Minibinder design against a calcineurin-like phosphoesterase domain-containing protein from Pseudomonadota

Target sequence: MQAIYFCGDTHGNFQHVIDAVLDKRPAAIIFLGDLQARQPLEMELEAIVDLTEVWYIHGNHDTDTDADYDHLFGSALAGRNLHGRIVDVAGYRIAGLGGVFRGHIWMPPGPKKFQTQREYTQKAGKENRWRDGLPRKHYSSIFPTDYNYLASQRADILVTHEAPSAHPHGFATIDELARSMRVSRSFHGHHHDRIDYSEHQERLGFKAQGVGLCGVSDIDGNVIVAGKHDHEVPWATLHRRR

Starting binder sequence: MTKEEYIKFIAKDMADKLDTEEELKHVMRKEFKHFIADLKKAEDPEEFEKLFIKYRKVLMEFFEKKMKKEGILQ

Predicted structure:
């Protein structure tokens, strides 16, 4: 089987991914958000763009500054964002839901204030526009229309930035998406800890994995590159019930 | 992450996710200070989890009241 690497939050650090691709030559890599590239993403990944398929979802920090936004959403790899899509990657149908839930838009189980980006810009007024569109931060907010589209489709793997309910600060709404799509596996970033959700697999209905800060895992959950906090027992999981 | 790292992380994450109108930002900043103070006092993981659930519930209640006041939620 062709290998796919899932890359946790990089926050501007790409050398560990470059080294892994040069060493192992996976068929594809998928970033799980918060890339925060310091130059256009194709330039960050120049050494490997011809060696592997590059895919990603955005995270909440990919809209922190104009530079963060432009280096990802305005990059030559802008078309490689999986957010709101299902794409054939190395023989797998992979769905992506980038960004985070935000209460100003929709924070489950709270109300869906705005269904679409267009609805927001029409109702929010001129003062809440950035470059004639959304406030920059809301390009990393999850809108119901994108969620609902994905929920009506099927895929093998779901990648998200937000965590499933098995994480103390995760969302049952992510579980529901994964189940509705009938995925066998999900991978998420955001929380910076490597987390194996195997003890929750039966209840969840799929195999979930959290990939740590600057970590890289393969499709089976094997660690390819240890994340920066992976040597620690995650504090967030110490108070989870068995 | 360690306890201190996690507290800083999740406080910032929740603040970003609950960022609303300027009026609510002021109220939420005050609730944040109480939340951070309570988290620093927590002695065991179970107490920590209860505080986090409480904090999330309080903020969602503020958000719901604001939406009802604005006529967005019935």
């Amino acid at each position: 089987m062709q290998a796919i690497y899932f890359c946790g939050d990089t926050h501007g650090n790409f050398q560990h991914v470059i080294d892994a691709v040069l060493d192992k030559r996976p068929a594809a890599i998928i970033f799980l958000g918060d890339l925060q590239a310091r130059q256009p993403l194709e330039m960050e990944l120049e050494a490997i763009v011809d060696l592997t398929e590059v895919w990603y979802i955005h995270g909440n920090h990919d809209t922190d500054t104009d530079a963060d936004y432009d280096h990802l959403f305005g990059s030559a790899l802008a078309g490689r964002n999986l957010h709101g899509r299902i794409v054939d990657v190395a023989g797998y149908r992979i769905a992506g839901l980038g960004g985070v839930f935000r209460g100003h838009i929709w924070m489950p189980p709270g109300p869906k204030k705005f269904q679409t980006q267009r609805e927001y810009t029409q109702k929010a007024g001129k003062e809440n526009r950035w470059r004639d569109g959304l406030p920059r931060k809301h390009y990393s907010s999850i809108f119901p229309t994108d969620y609902n589209y994905l929920a009506s489709q099927r895929a093998d793997i779901l990648v998200t930035h937000e965590a499933p309910s098995a994480h103390p600060h995760g969302f049952a709404t992510i579980d529901e998406l994964a189940r509705s799509m009938r995925v066998s596996r999900s991978f998420h970033g955001h929380h910076h800890d490597r987390i194996d959700y195997s003890e929750h697999q039966e209840r969840l209905g799929f195999k979930a994995q959290g990939v740590g800060l600057c970590g890289v895992s393969d499709i089976d959950g094997n660690v390819i590159v240890a994340g920066k906090h992976d040597h620690e027992v995650p504090w967030a999981t110490l108070h989870r019930r068995r | 992450m360690t306890k201190e790292e996690y507290i800083k992380f999740i406080a910032k994450d929740m603040a970003d996710k609950l960022d609303t109108e300027e009026e609510l930002k002021h109220v939420m900043r005050k609730e944040f200070k109480h939340f951070i103070a309570d988290l620093k006092k927590a002695e065991d993981p179970e107490e920590f989890e209860k505080l986090f659930i409480k904090y999330r519930k309080v903020l969602m209640e503020f958000f719901e009241k604001k939406m009802k006041k604005e006529g967005i939620l019935q």

Nothing here comes from a binding measurement: every structure and every outcome was computed.

Variant 1. The binder received Met1→Glu at its N-terminus and Met67→Ile in helix 3. The starting design, which was the first incumbent, could not be placed on the target with confidence, so neither methionine had known partners. Predicted binding strength was lower than for the incumbent, and both edits were dropped. The variant had no reliable placement either, which left no contacts to explain the loss or to divide it between the edits.

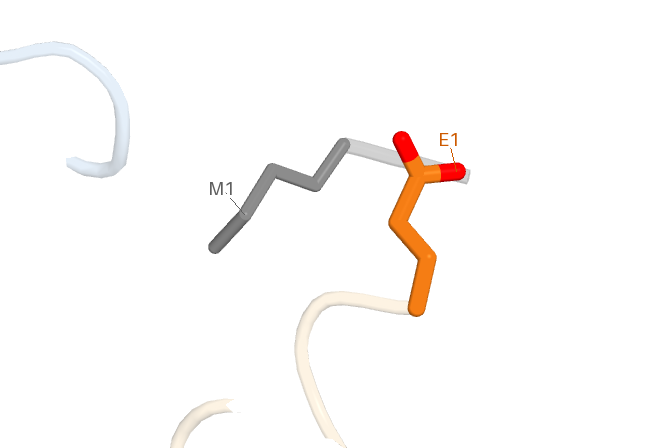
Met1→Glu on superposed binders, with the old side chain gray and the new one orange; target residues, blue in these close-ups, are too distant to be drawn here. Throughout, dashed lines are the polar contacts of just the one model drawn; some don't hold up in repeat predictions, and the text doesn't count them.

Variant 2. Met1→Thr was paired with Tyr6→Leu in binder helix 1, where the tyrosine likewise had no assignable contacts. The computed verdict was reduced binding, and the starting design stayed. Both edits shortened a side chain, and the second removed an aromatic ring, but the binding mode remained uncertain and neither change could be singled out.

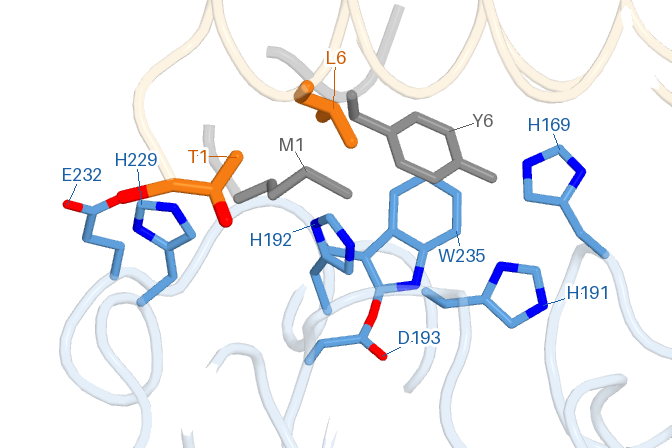
Met1→Thr and Tyr6→Leu, with target His169, His191, His192, Asp193, His229, Glu232 and Trp235.

Variant 3. Lys17→Trp replaced a flexible, positively charged side chain in binder helix 1 with a large aromatic one. What the lysine touched was still unknown. According to the prediction, the variant bound worse than the incumbent, and it was set aside. Either the lost charge or the added bulk might have mattered, but there was no dependable model of the complex to tell them apart.

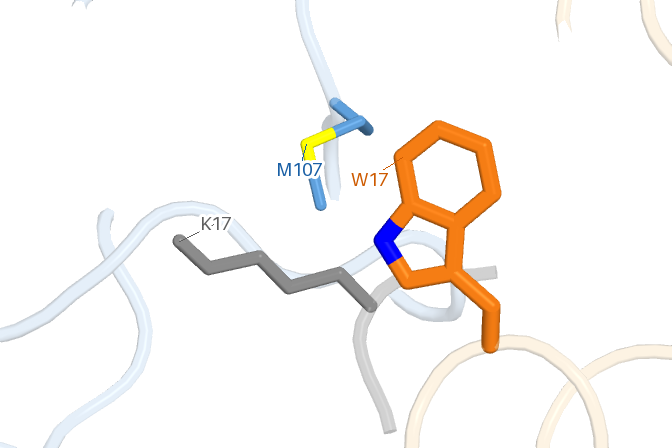
Lys17→Trp on superposed binders, with target Met107.

Variant 4. Tyr6→Ser put a small polar residue in binder helix 1, in place of a tyrosine with no established partners. The predicted binding call was a gain, and this variant became the incumbent. The binder now had a confident position on the target, with Ser6 just grazing target Trp235. So light a contact was unlikely to supply much binding itself. More plausibly, removing the ring let helix 1 settle against the target and allowed other residues to engage.

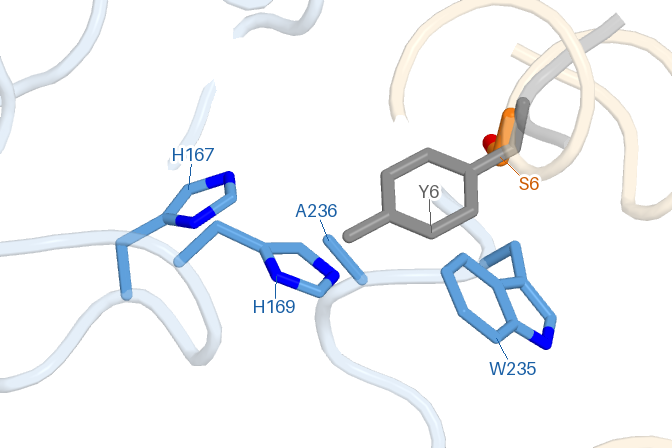
Tyr6→Ser, with target His167, His169, Trp235 and Ala236.

Variant 5. Ile10→Leu changed a residue in binder helix 1 that rested against target His169. With this edit, the target was expected to be held about equally tightly, so the incumbent kept Ile10. Leucine lay against the same histidine. The two side chains have the same size and differ in where they branch, which suggested that this spot accepted either shape of hydrophobic contact.

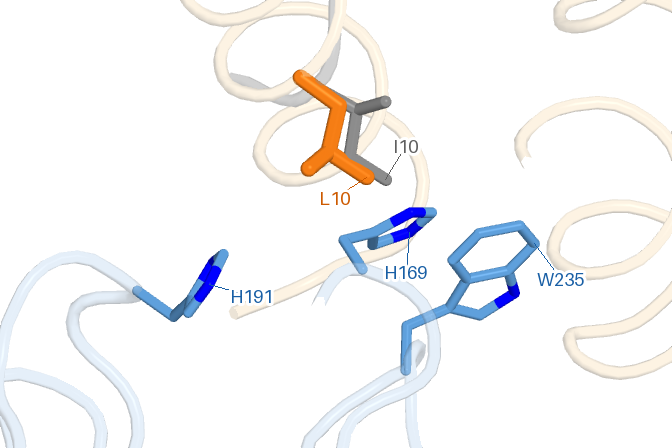
Ile10→Leu, with target His169, His191 and Trp235.

Variant 6. Lys17→Val altered a well-connected binder residue. In the incumbent, Lys17 lay against target Val100 and Met107, formed a salt bridge with Glu162, and shared a backbone-to-backbone hydrogen bond with Gly103. Predicted affinity fell sharply, and the edit was discarded. The variant could no longer be placed reliably. Lysine offers a long hydrocarbon stem for nonpolar neighbours and a charged tip for an acid; valine, short and neutral, probably lacked both the reach and the charge for this site.

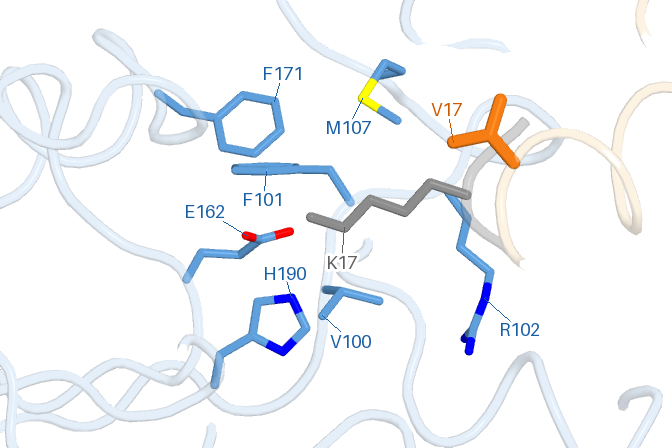
Lys17→Val on superposed binders, with target Val100, Phe101, Arg102, Met107, Glu162, Phe171 and His190.

Variant 7. Met1→Gln changed the binder's first residue, which nestled against target His192, Asp193 and His229 and made backbone hydrogen bonds to Asp193 and Trp235. Modelled binding strength was far lower than for the incumbent, so Met1 stayed. No well-defined complex remained. Glutamine is similar in length and has the same backbone groups, so the likely cause was its polar amide replacing methionine's nonpolar end. That side chain may have anchored the terminus where the hydrogen bonds could form.

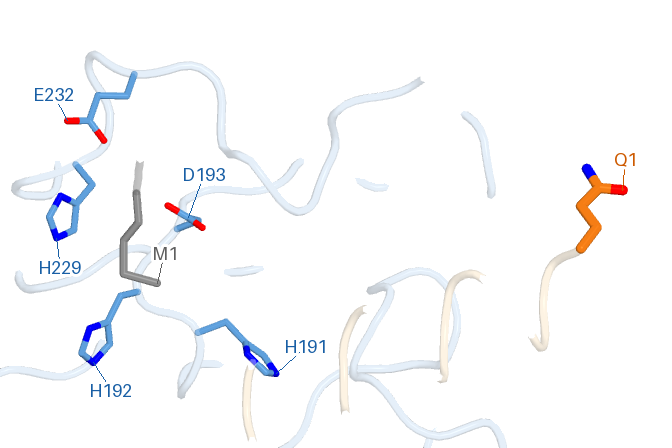
Met1→Gln on superposed binders, with target His191, His192, Asp193, His229 and Glu232.

Variant 8. Lys17→Ile placed a somewhat larger hydrophobic residue than valine at the binder position that met target Val100, Gly103, Met107 and Glu162. The predicted verdict was greatly reduced binding, and the edit was not kept. Again the binder's placement became uncertain. The extra carbon did not help, which pointed to the missing salt bridge, a feature shared with the valine and tryptophan variants. Isoleucine's branching close to the backbone may also have suited the helix poorly.

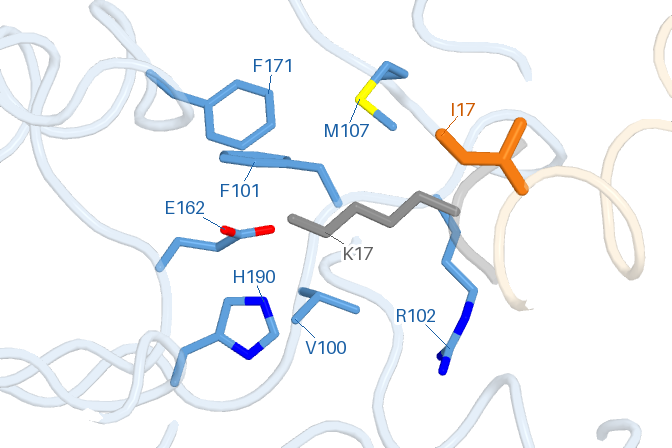
Lys17→Ile on superposed binders, with target Val100, Phe101, Arg102, Met107, Glu162, Phe171 and His190.

Variant 9. Asp13→Asn removed a negative charge from binder helix 1 while nearly preserving the side chain's shape. The aspartate had been hydrogen-bonded to target His190. The variant was predicted to bind worse than the incumbent, which stayed in place. Its position on the target was unresolved. Asparagine can still form hydrogen bonds, but its neutral amide is a weaker acceptor than a carboxylate, so the charge probably mattered beside this histidine.

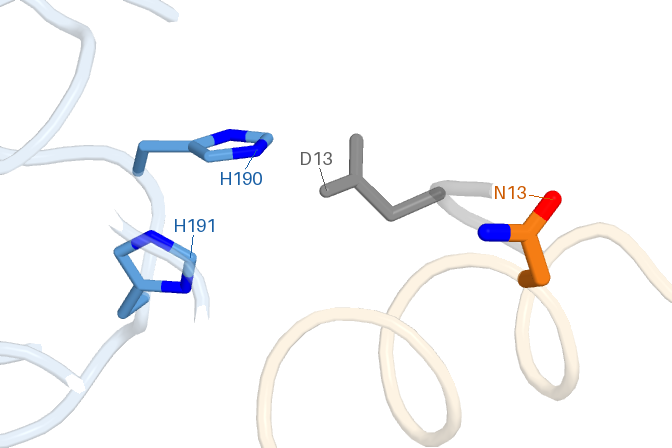
Asp13→Asn on superposed binders, with target His190 and His191.

Variant 10. Thr2→Ile was combined with Asp13→Phe. Binder Thr2, in the N-terminal loop, had only brushed target Glu232 and Trp235, while Asp13 held its hydrogen bond to His190. The computed binding call was a large loss, and both edits were dropped. The complex could not be modelled with confidence. Phenylalanine cannot replace the aspartate's hydrogen bond and needs much more room, which fitted the asparagine result, although Ile2 may have contributed too.

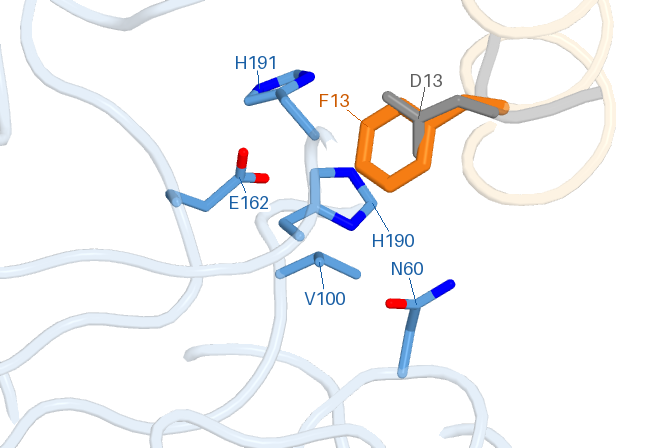
Asp13→Phe on superposed binders, with target Asn60, Val100, Glu162, His190 and His191.

Variant 11. Asp13→Asn returned alongside Met67→Gln. Binder Asp13 was the partner of target His190, and Met67, in helix 3, made only glancing contact with target Gly103. With these edits, the target was expected to be held far more weakly, and the incumbent stood. No trustworthy placement emerged. The drop was larger than with Asp13→Asn alone, suggesting that a polar residue at 67 carried a further cost, though methionine's faint contact did little to explain why.

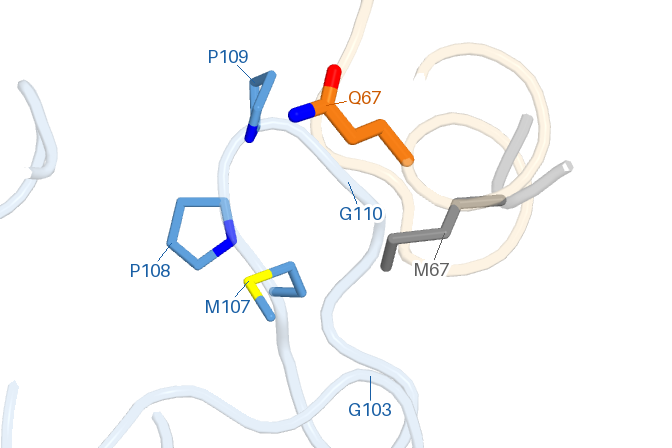
Met67→Gln on superposed binders, with target Gly103, Met107, Pro108, Pro109 and Gly110.

Variant 12. Leu73→Thr made the binder's C-terminal loop more polar at a position with no persistent target contact. Predicted affinity stayed about level, and Leu73 was retained. Threonine also found no lasting partner. Elsewhere, binder Glu46 lost its contact with target Arg241 at no evident cost, so both that contact and position 73 appeared peripheral.

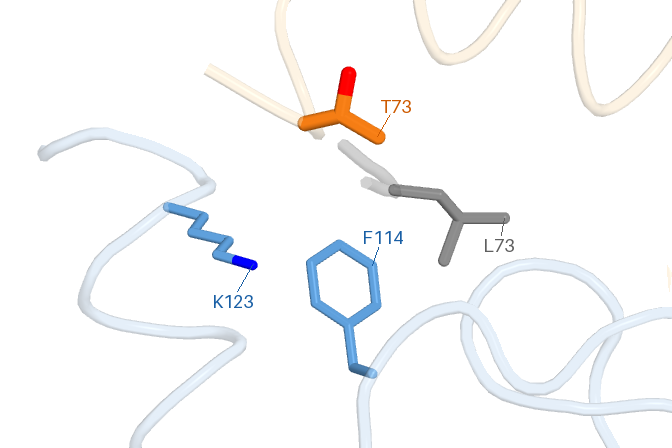
Leu73→Thr on superposed binders, with target Phe114 and Lys123.

Variant 13. Phe63→Asp and Glu64→Thr changed adjacent residues in binder helix 3, neither of which had consistently touched the target. Computed binding strength was higher than for the incumbent, and both edits were carried forward. Asp63 formed a hydrogen bond to target His104, while Thr64 leaned on target Lys113 and hydrogen-bonded to it. Binder Ile72 also picked up target Ala124, and the contact between binder Glu46 and target Arg241 disappeared. Short polar side chains seemed to suit this histidine and lysine patch, but the credit belonged to the pair, since neither edit was tested alone.

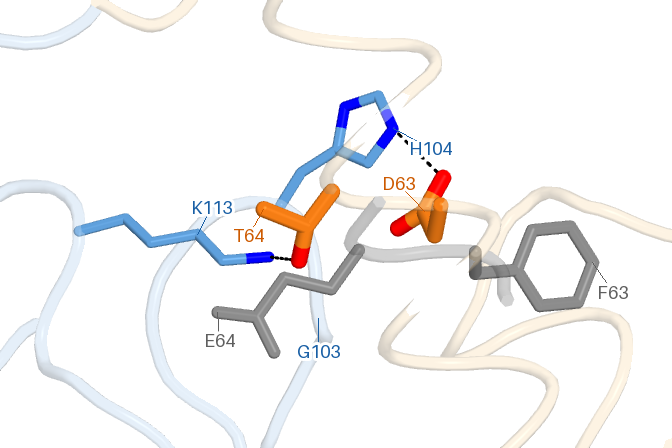
Phe63→Asp and Glu64→Thr on superposed binders, with target Gly103, His104 and Lys113.

Variant 14. Glu49→Asp shortened a residue in binder helix 3 that lay against target Pro168. Ile72→Leu reshaped one in the C-terminal loop that sat on target Phe114, Tyr120 and Ala124. The predicted verdict was greatly improved binding, making this the new incumbent. Asp49 had no stable target contact, whereas Leu72 kept the isoleucine's partners and also reached Lys123.

The interface shifted elsewhere too. Binder Met1 gained a backbone hydrogen bond to target Glu232, and binder Glu21 a salt bridge with target Lys137. Binder Pro45 exchanged target Trp235 and Leu238 for Arg242, and binder Phe48 left target His169. Leucine may have fitted the aromatic patch better, or the shorter Asp49 may have let the binder reseat; the two effects could not be separated.

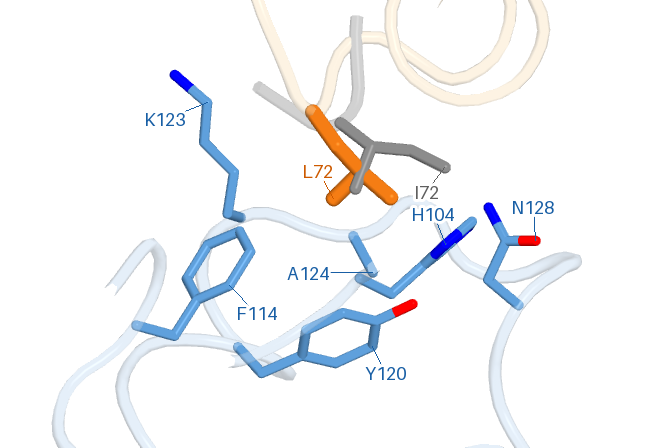
Ile72→Leu, with target His104, Phe114, Tyr120, Lys123, Ala124 and Asn128.

Variant 15. Lys17→Tyr was paired with Phe48→Leu. Binder Lys17 still met target Val100, Gly103, Met107 and Glu162, and Phe48, in helix 3, rested on target Trp235. According to the prediction, the variant bound far worse than the incumbent, and neither edit was adopted. The binding mode became uncertain. Tyrosine could not supply the salt bridge, in keeping with the other replacements of Lys17. Leucine also gave up an aromatic contact with the tryptophan, but its share of the loss was unknown.

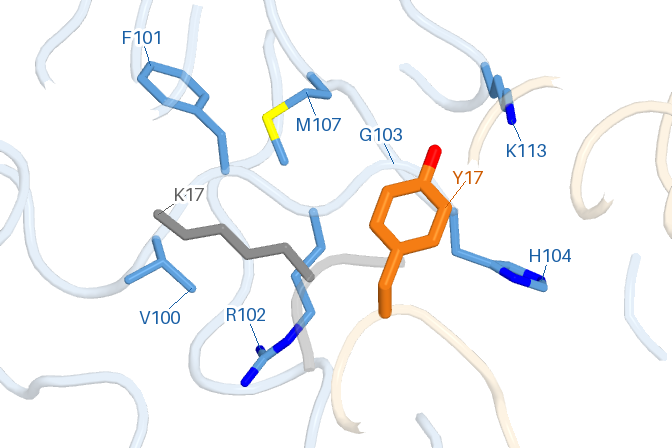
Lys17→Tyr, with target Val100, Phe101, Arg102, Gly103, His104, Met107 and Lys113.

Variant 16. Ser6→Tyr restored the original residue where the binder's serine now sat against target Trp235. It came with Glu22→Asp in helix 2, at a position with no regular target contact. The modelled binding call was a loss, so the incumbent remained. Asp22 stayed clear of the target, while Tyr6 contacted target His167, His169, Trp235 and Ala236 and hydrogen-bonded to His169.

Other binder residues changed partners. Leu18 left target Met107, Glu21 lost its salt bridge with Lys137, Pro45 moved from Arg242 to Arg240, and Leu73 met Lys113. Together with variant 4, this suggested that the ring won local contacts at the expense of the overall fit, although Asp22 could not be excluded as a cause.

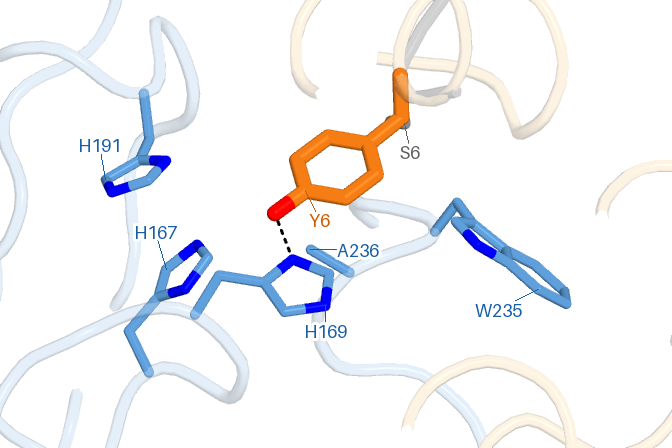
Ser6→Tyr, with target His167, His169, His191, Trp235 and Ala236.

The best design was variant 14, which carried Tyr6→Ser, Glu49→Asp, Phe63→Asp, Glu64→Thr and Ile72→Leu. It had a confidently modelled interface and was predicted to bind far better than the starting design.

Final binder sequence: MTKEESIKFIAKDMADKLDTEEELKHVMRKEFKHFIADLKKAEDPEEFDKLFIKYRKVLMEFDTKKMKKEGLLQ

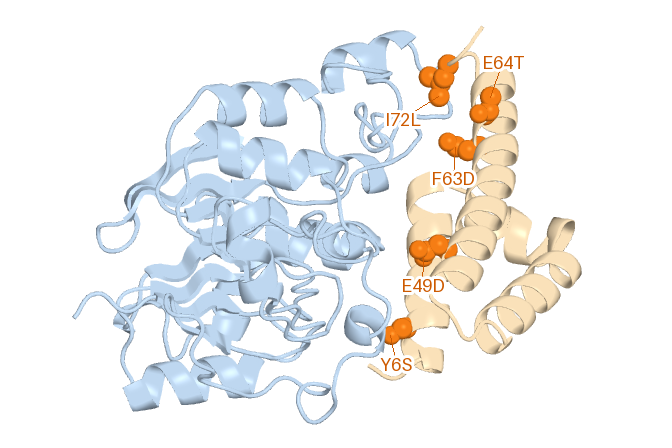
The whole final complex, with the target pale blue, the binder pale orange and the side chains that differ from the start as orange spheres.

For this target, the predictions favored an interface built on the binder's N-terminus and helix 1. The best-supported needs were a nonpolar Met1 against target His192, Asp193 and His229, a small residue at 6 beside Trp235, a carboxylate at 13 for His190, and a long, positive Lys17 lying along Val100 and Met107 to reach Glu162. Position 10 accepted isoleucine or leucine against target His169. In the final model, binder Phe9 also covered target His190 to His192, and binder Asp16, Asp19 and Glu21 formed salt bridges with target Lys137, though none of these was edited.

Further along the binder, the favored combination had Asp63 hydrogen-bonded to target His104, Met67 against His104 and Lys113, Phe48 on Trp235, and Leu72 on the patch around Phe114 and Tyr120. Evidence for these came from paired edits, as it did for Asp49 and Thr64, neither of which held a steady contact in the final model. The predictions argued against neutral residues at 13 or 17, a polar side chain at 1, and a bulky ring at 6, even when that ring made additional contacts.